The target was a DUF2249 domain-containing protein from unclassified Gammaproteobacteria: MRAKEITLDACDLEPPEPYELATAALKNLQPGEYVRLLIPRQPRILYPWLAEHSFMATTRRINDELFEIFIWAGHDTDTGSEINHMLK

The starting binder was a nanobody: QVQLVESGGGLVQTGGSLRLSCAASGRSFFDLLMGWFRQAPGKEREFVSSILVVLRRTFYANSVKGRFTISRDNAKNTVYLQMNSLKAEDTAVYYCAAGIFVSPYTPNPDNYDYWGQGTQVTVSS

Predicted starting complex, target first:
């Protein structure tokens, strides 16, 4: 996989800290980069923000206490294709 | 495309102070995680301090707590390490680093993808 992961481990953070980390990382996301957010519950306020700012996301439930959210710029189709392939 | 440039190193007497600067260019993920590491001759690189900028959280190695302070000037895209009460054991090359793995606990150098070239700090009697 040529895309570069920025891993945000938010499992021990309290709201709104996971949202603050994710949005800060995404505001400066570069071509060929994506965010992998680790979080114990799905972040309700993040998904509307992603849609508003043209980010794509796919969420994978690892277990009852851990979700992975993969987030990339909607216009970065090469990165999006790599993520979708990885998650098949 | 990320460049980290340290400055502010030099020779100082025991008990003295220095302020290191790390100027970042090429991108602004430095709003997330920045750290300082150091390496003395013949030793492994060791964690000194880090800052989770957006969360305003700072972390210090036990050997520097109370003597060193990490801070950030967002307007200048620059991270600082204020080093007070310097000791001979603080003599090392100091490296600025930026992390691609962001968590509250960041002492592992393998979690940092971008490094400066280092600045020498020498503490003499």
């Amino acid at each position: 996989m040529r895309a570069k992961e920025i891993t945000l481990d938010a499992c021990d953070l309290e709201p709104p800290e996971p949202y603050e980390l994710a949005t800060a990382a995404l505001k400066n996301l570069q071509p060929g980069e994506y965010v992998r957010l680790l979080i114990p519950r799905q972040p309700r306020i993040l998904y509307p923000w992603l849609a508003e700012h043209s980010f794509m996301a796919t969420t994978r439930r690892i277990n009852d206490e851990l979700f992975e959210i993969f987030i990339w710029a909607g216009h970065d189709t090469d990165t999006g294709s790599e993520i979708n392939h990885m998650l098949k | 495309q990320v460049q980290l440039v340290e400055s502010g190193g030099g020779l100082v007497q025991t008990g003295g102070s220095l302020r290191l600067s790390c100027a970042a260019s090429g991108r602004s993920f430095f709003d997330l995680l920045m750290g300082w590491f150091r390496q003395a001759p013949g030793k492994e690189r060791e964690f000194v301090s880090s800052i989770l900028v957006v969360l305003r959280r700072t972390f210090y190695a036990n050997s520097v707590k109370g003597r060193f302070t990490i801070s950030r000037d967002n307007a200048k895209n620059t991270v600082y390490l204020q080093m007070n009460s310097l000791k001979a054991e603080d003599t090392a090359v100091y490296y600025c680093a930026a992390g691609i793995f962001v968590s509250p606990y960041t002492p592992n150098p393998d979690n940092y993808d971008y490094w400066g070239q280092g600045t020498q700090v020498t503490v003499s009697s």

Residues are numbered sequentially along each chain, without an antibody numbering scheme. All structures here were predicted, and each change in binding is a computational model's assessment of a predicted interface rather than a measurement.

The site combined a target strand around T7 with a helical face running from E17 to N28. In the binder's CDR3, I100 and V102 made backbone hydrogen bonds to the strand at T7 and D9, while the V102 side chain lay against L8 and L21. From CDR2, V54 and L55 covered target L21, A24, L13 and E17, and R57 formed a salt bridge with E17. From CDR1, L32 rested on target A24 and A25, and R27 paired with E33. Each mutant was built on the best design so far, called the reference, and compared with it.

The first mutant, F29I/F30G/P107R, had far weaker predicted binding, and the model could not place it with confidence. Binder F29 had only grazed target N28, and F30 and P107 had no stable contacts, so the interface did not explain the loss. Removing two aromatic rings and a proline may have altered the loops themselves.

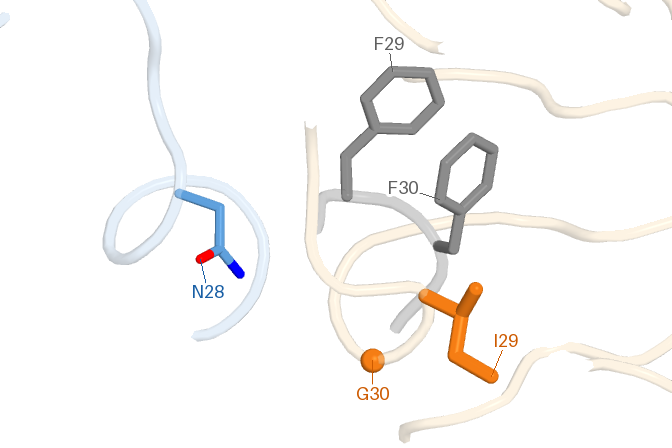
F29I and F30G are overlaid on the reference pose near target N28, with old side chains gray, new ones orange and target residues blue. Dashes in these pictures mark polar contacts in a single prediction; the description keeps to bonds found in a majority of the models.

R57M/V102R was much inferior by the score and gave no reliable pose. Methionine could not replace the salt bridge from binder R57 to target E17. In CDR3, a long, charged arginine took the place of a valine that had fitted against the target's nonpolar L8 and L21. Either mutation could have been costly.

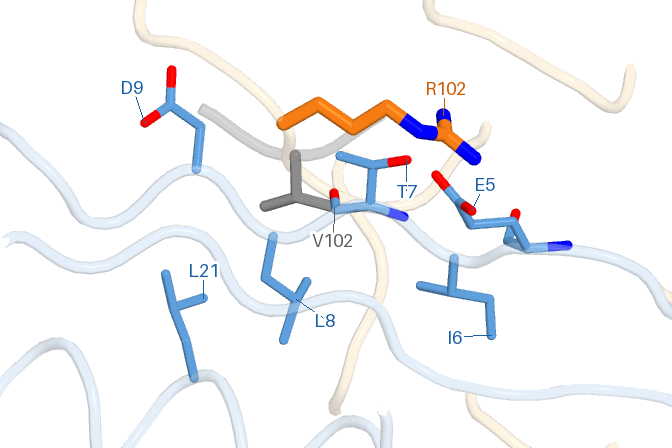
V102R is overlaid on the reference pose beside target E5 to D9 and L21.

With I100L/V102L/D113W, predicted binding again fell sharply and the pose was uncertain. Binder I100 and V102 had both hydrogen-bonded to the target strand, whereas D113 had no lasting contact. Leucine kept position 102 nonpolar but changed its size and branching, perhaps spoiling the fit against target L8 and L21.

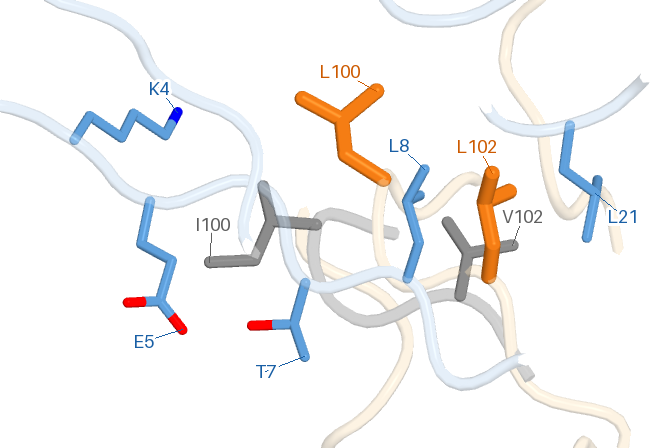
V102L and I100L appear with target K4, E5, T7, L8 and L21.

L32N/R57H scored far below the reference, with no dependable placement. Asparagine brought a polar amide to where binder L32 had met target A24 and A25. Histidine, shorter than arginine and mostly neutral, was probably a poor partner for target E17.

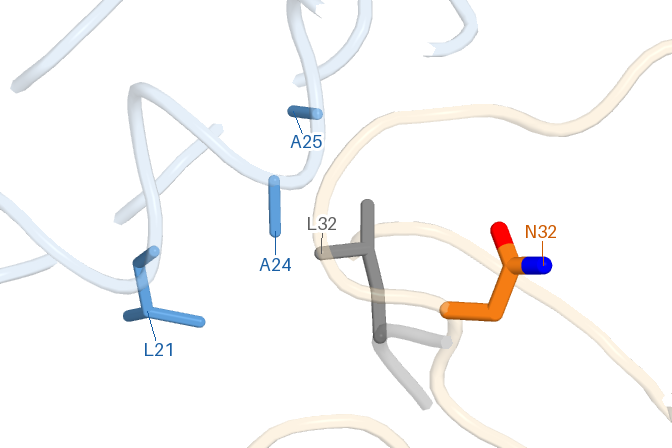
L32N is laid onto the reference pose next to target L21, A24 and A25.

Predicted binding was also much weaker for L32W/Y114H, which found no convincing pose. Tryptophan may have been too bulky for the spot beside the two target alanines, but the binder's Y114, which had hydrogen-bonded to target K4, was replaced at the same time. The starting design remained the reference.

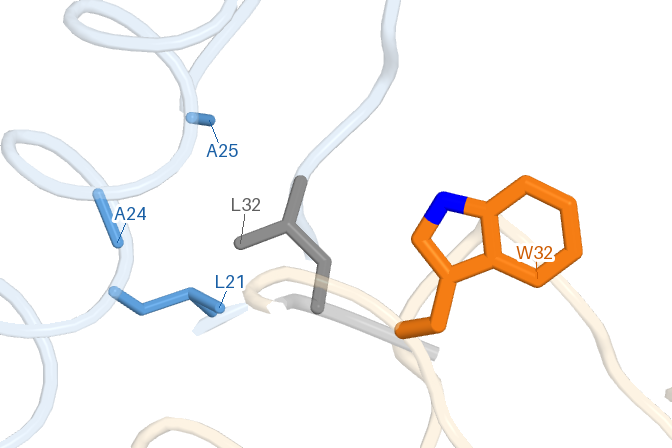
L32W is shown beside target L21, A24 and A25.

V54A/I100L/P104T was far superior by the score and became the reference. Binder L100 kept the backbone bond to target T7 and added packing against K4 and I6. The smaller A54 still met target L21 but no longer A24, and T104 only brushed D12 and L13, where proline had packed against L13. Elsewhere, binder D31 replaced L32 against target A24, R56 gained a salt bridge with E20, and S28 lost its hydrogen bond to N28. No single mutation could be credited, although I100L was evidently compatible with a good score, which shifted suspicion for the earlier loss toward V102L or D113W.

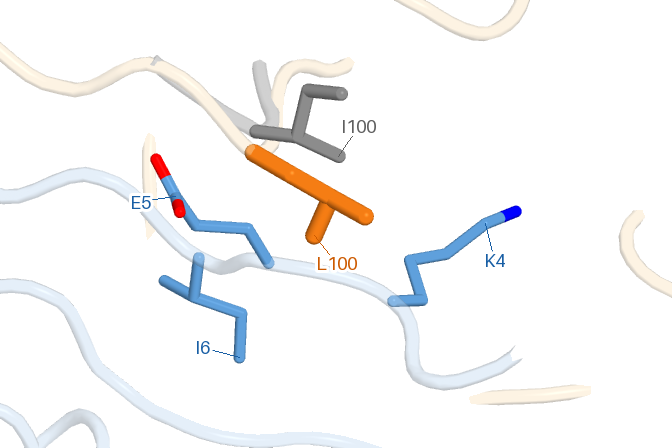
I100L is drawn with target K4, E5 and I6.

For S28D/A54D/F101I, predicted binding was far weaker and the pose unresolved. Binder A54 had rested on target L21, so aspartate put a charge beside a nonpolar surface and near the acidic E20, a plausible source of trouble. The mutant also replaced the F101 ring that lay on target T7 and charged position 28, which had been only loosely in touch with N28.

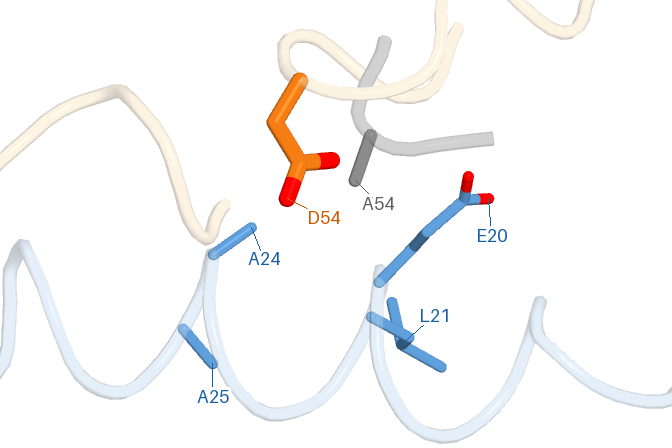
A54D is overlaid on the reference pose among target E20, L21, A24 and A25.

D31G/F101H gave stronger predicted binding, and both mutations were carried forward. Histidine preserved the packing on target T7 and added a hydrogen bond, suiting a threonine with both methyl and hydroxyl groups. Binder D31 had pressed on target A24, whereas G31 lightly touched L8, L21, A24 and A25, suggesting that losing the charged side chain let CDR1 settle against this nonpolar patch. Binder F30 now packed on A24, S28 on N28 and T104 on L13, although the A54 packing and the R56 salt bridge were lost.

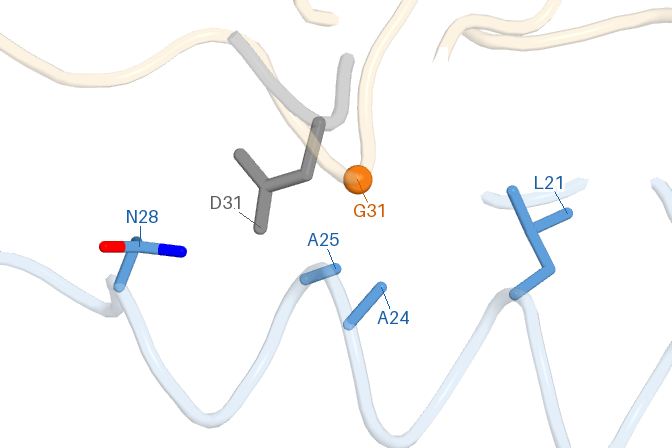
D31G is shown facing target L21, A24, A25 and N28.

F30G/S103G was inferior by the score. Binder position 103 skimmed target D9 with or without its side chain, but G30 gave up the phenylalanine's packing on A24 and only grazed N28. Binder T104 exchanged its L13 packing for a hydrogen bond to D12. Other small contacts gained did not appear to make up for the missing ring or for any flexibility the glycines added.

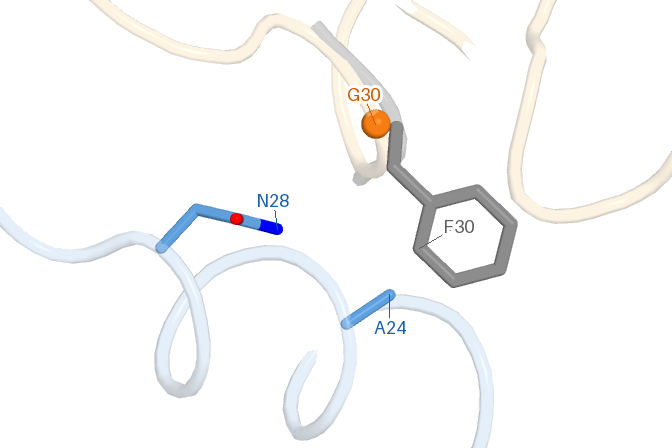
F30G appears with target A24 and N28.

R27G/F30L weakened predicted binding and shifted the pose. Binder R27 had made a salt bridge with target E33, a hydrogen bond to the N28 backbone and contact with Q30; glycine kept none of these. L30 did not maintain the phenylalanine's contact with A24. Binder S28 reached E33 and L32 returned to the target alanines, but L100 left I6 and H101 lost its hydrogen bond to T7.

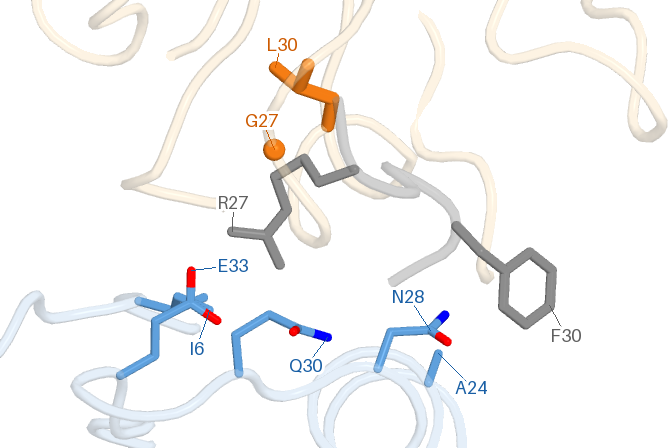
R27G and F30L are drawn with target I6, A24, N28, Q30 and E33.

The mutant S28K/R57H/Y114F came out far inferior by the score. Binder H57 still reached target E17, but through a hydrogen bond instead of a salt bridge. K28 made less contact with target N28 than serine had, and F114 lost a faint contact with K4. The backbone bond from binder L100 to T7 also disappeared. As with the earlier replacements of R57, the result suggested that E17 was best met by a positive charge.

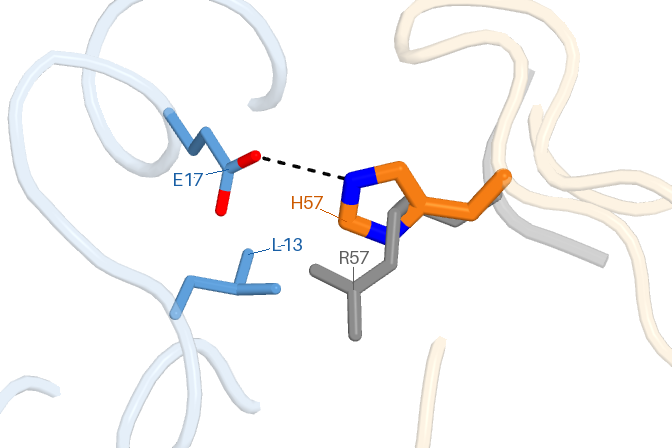
R57H is shown beside target L13 and E17.

Much weaker predicted binding followed G31P/L55V. Binder L55 had spanned target L13, E17 and E20, while the shorter valine reached only E17. Proline at 31 lost the light contacts glycine had made with the nonpolar patch, possibly because its ring restricted the loop. Nearby, binder R27 and S28 stopped packing on target Q30 and N28.

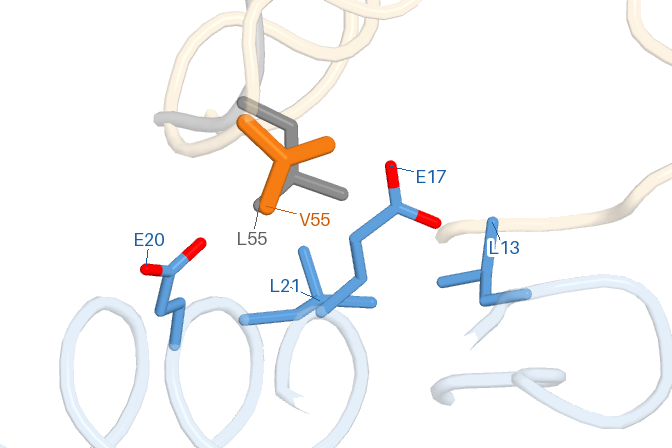
L55V is drawn with target L13, E17, E20 and L21.

L100K/H101F/T104L scored far below the reference. Binder K100 retained I6 packing and the backbone bond to T7, and traded its K4 contact for a salt bridge with target E33. L104 packed on target D12 as well as L13, while F101 stayed on T7 without histidine's hydrogen bond. These contacts hardly accounted for so large a drop, a reminder that a new salt bridge need not improve a design.

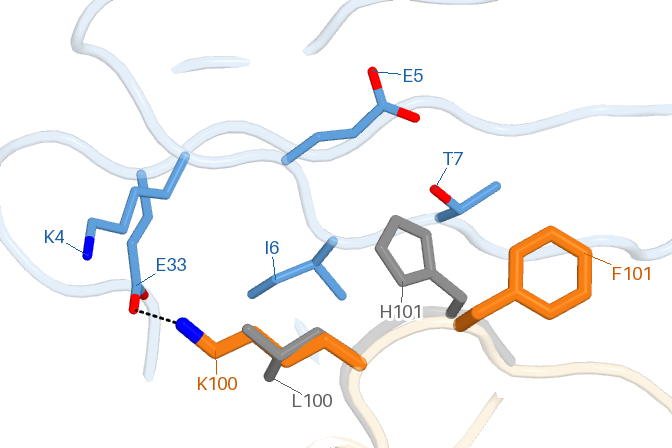
L100K and H101F appear with target K4 to T7 and E33.

For L100W/V102I/S103Y, predicted binding was far weaker. Binder I102 reproduced the valine's backbone bonds and its packing on target L8 and L21, and Y103 leaned on T7. W100, however, lost leucine's packing and backbone bond and merely skimmed target I6, T7 and N28, while T104 came away from L13. The large rings may have disturbed the fit of CDR3 along the strand.

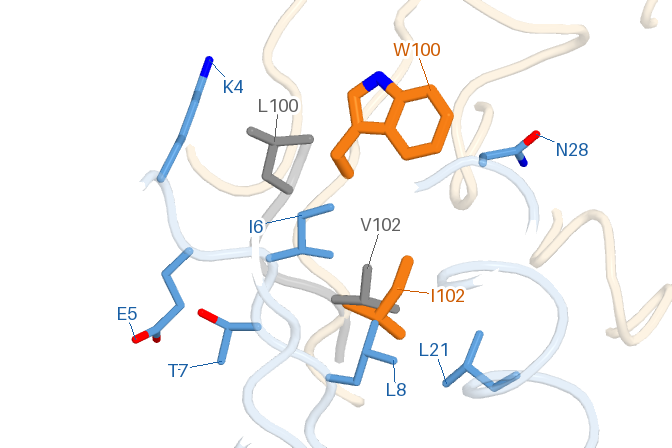
V102I and L100W are shown with target K4 to L8, L21 and N28.

F29I/L52I/L100I strengthened predicted binding and became the reference. The mutated residues explained little: binder I29 had no stable contact, position 52 moved from grazing target L13 to grazing L21, and the restored I100 touched the strand only lightly. The gain may have been indirect, as binder H101 now packed on target I6 and hydrogen-bonded to the T7 backbone, and S28 made a backbone hydrogen bond to N28. F29I had also been in the first mutant, so its presence alone did not decide the outcome.

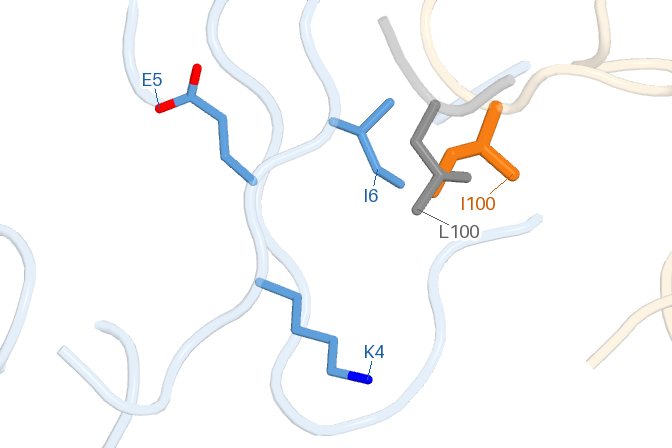
L100I is drawn beside target K4, E5 and I6.

S28I/G31S/L55Y was much inferior by the score and could not be placed reliably. Binder L55 had been nested among target L13, E17, E20 and L21, where tyrosine may not have fitted. Serine added a polar side chain where G31 had lain close to target A24, A25 and N28, and isoleucine added bulk at position 28 next to N28.

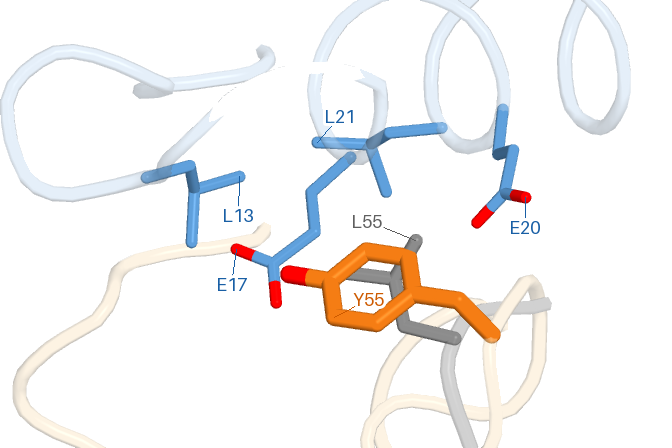
L55Y is shown among target L13, E17, E20 and L21.

The best design overall carried F29I/D31G/L52I/V54A/F101H/P104T, with position 100 back to isoleucine. Its modelled interface was confident, and its predicted binding was far stronger than that of the start.

Its sequence was: QVQLVESGGGLVQTGGSLRLSCAASGRSIFGLLMGWFRQAPGKEREFVSSIIVALRRTFYANSVKGRFTISRDNAKNTVYLQMNSLKAEDTAVYYCAAGIHVSTYTPNPDNYDYWGQGTQVTVSS

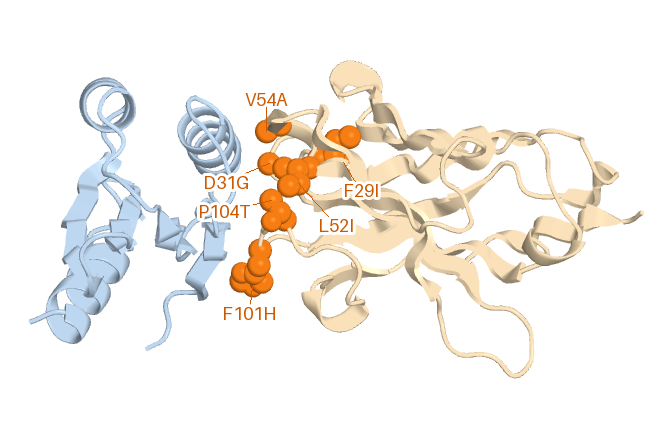
The final complex is shown with the target pale blue, the binder pale orange and side chains that differ from the start as orange spheres.

Since mutations always came in groups, the preferences at single positions remained inferences. The predictions favored a CDR3 paired with the target strand, with binder V102 bonding to the T7 and D9 backbone and packing on L8 and L21. Around it, they favored isoleucine or leucine at 100, histidine at 101 against target I6 and T7, and threonine at 104 beside D12 and L13. On the helical face, they favored binder L55 among target L13, E17, E20 and L21, the F30 ring on A24, and minimal side chains at 31 and 54. Two binder arginines met the target's acids, R57 at E17 and R27 at E33, and a small serine at 28 sat by N28. The changes to avoid, by these predictions, were losing either arginine, placing charge against the nonpolar patch around target L21, resizing L55 or V102, and putting bulky rings at 32 or 100.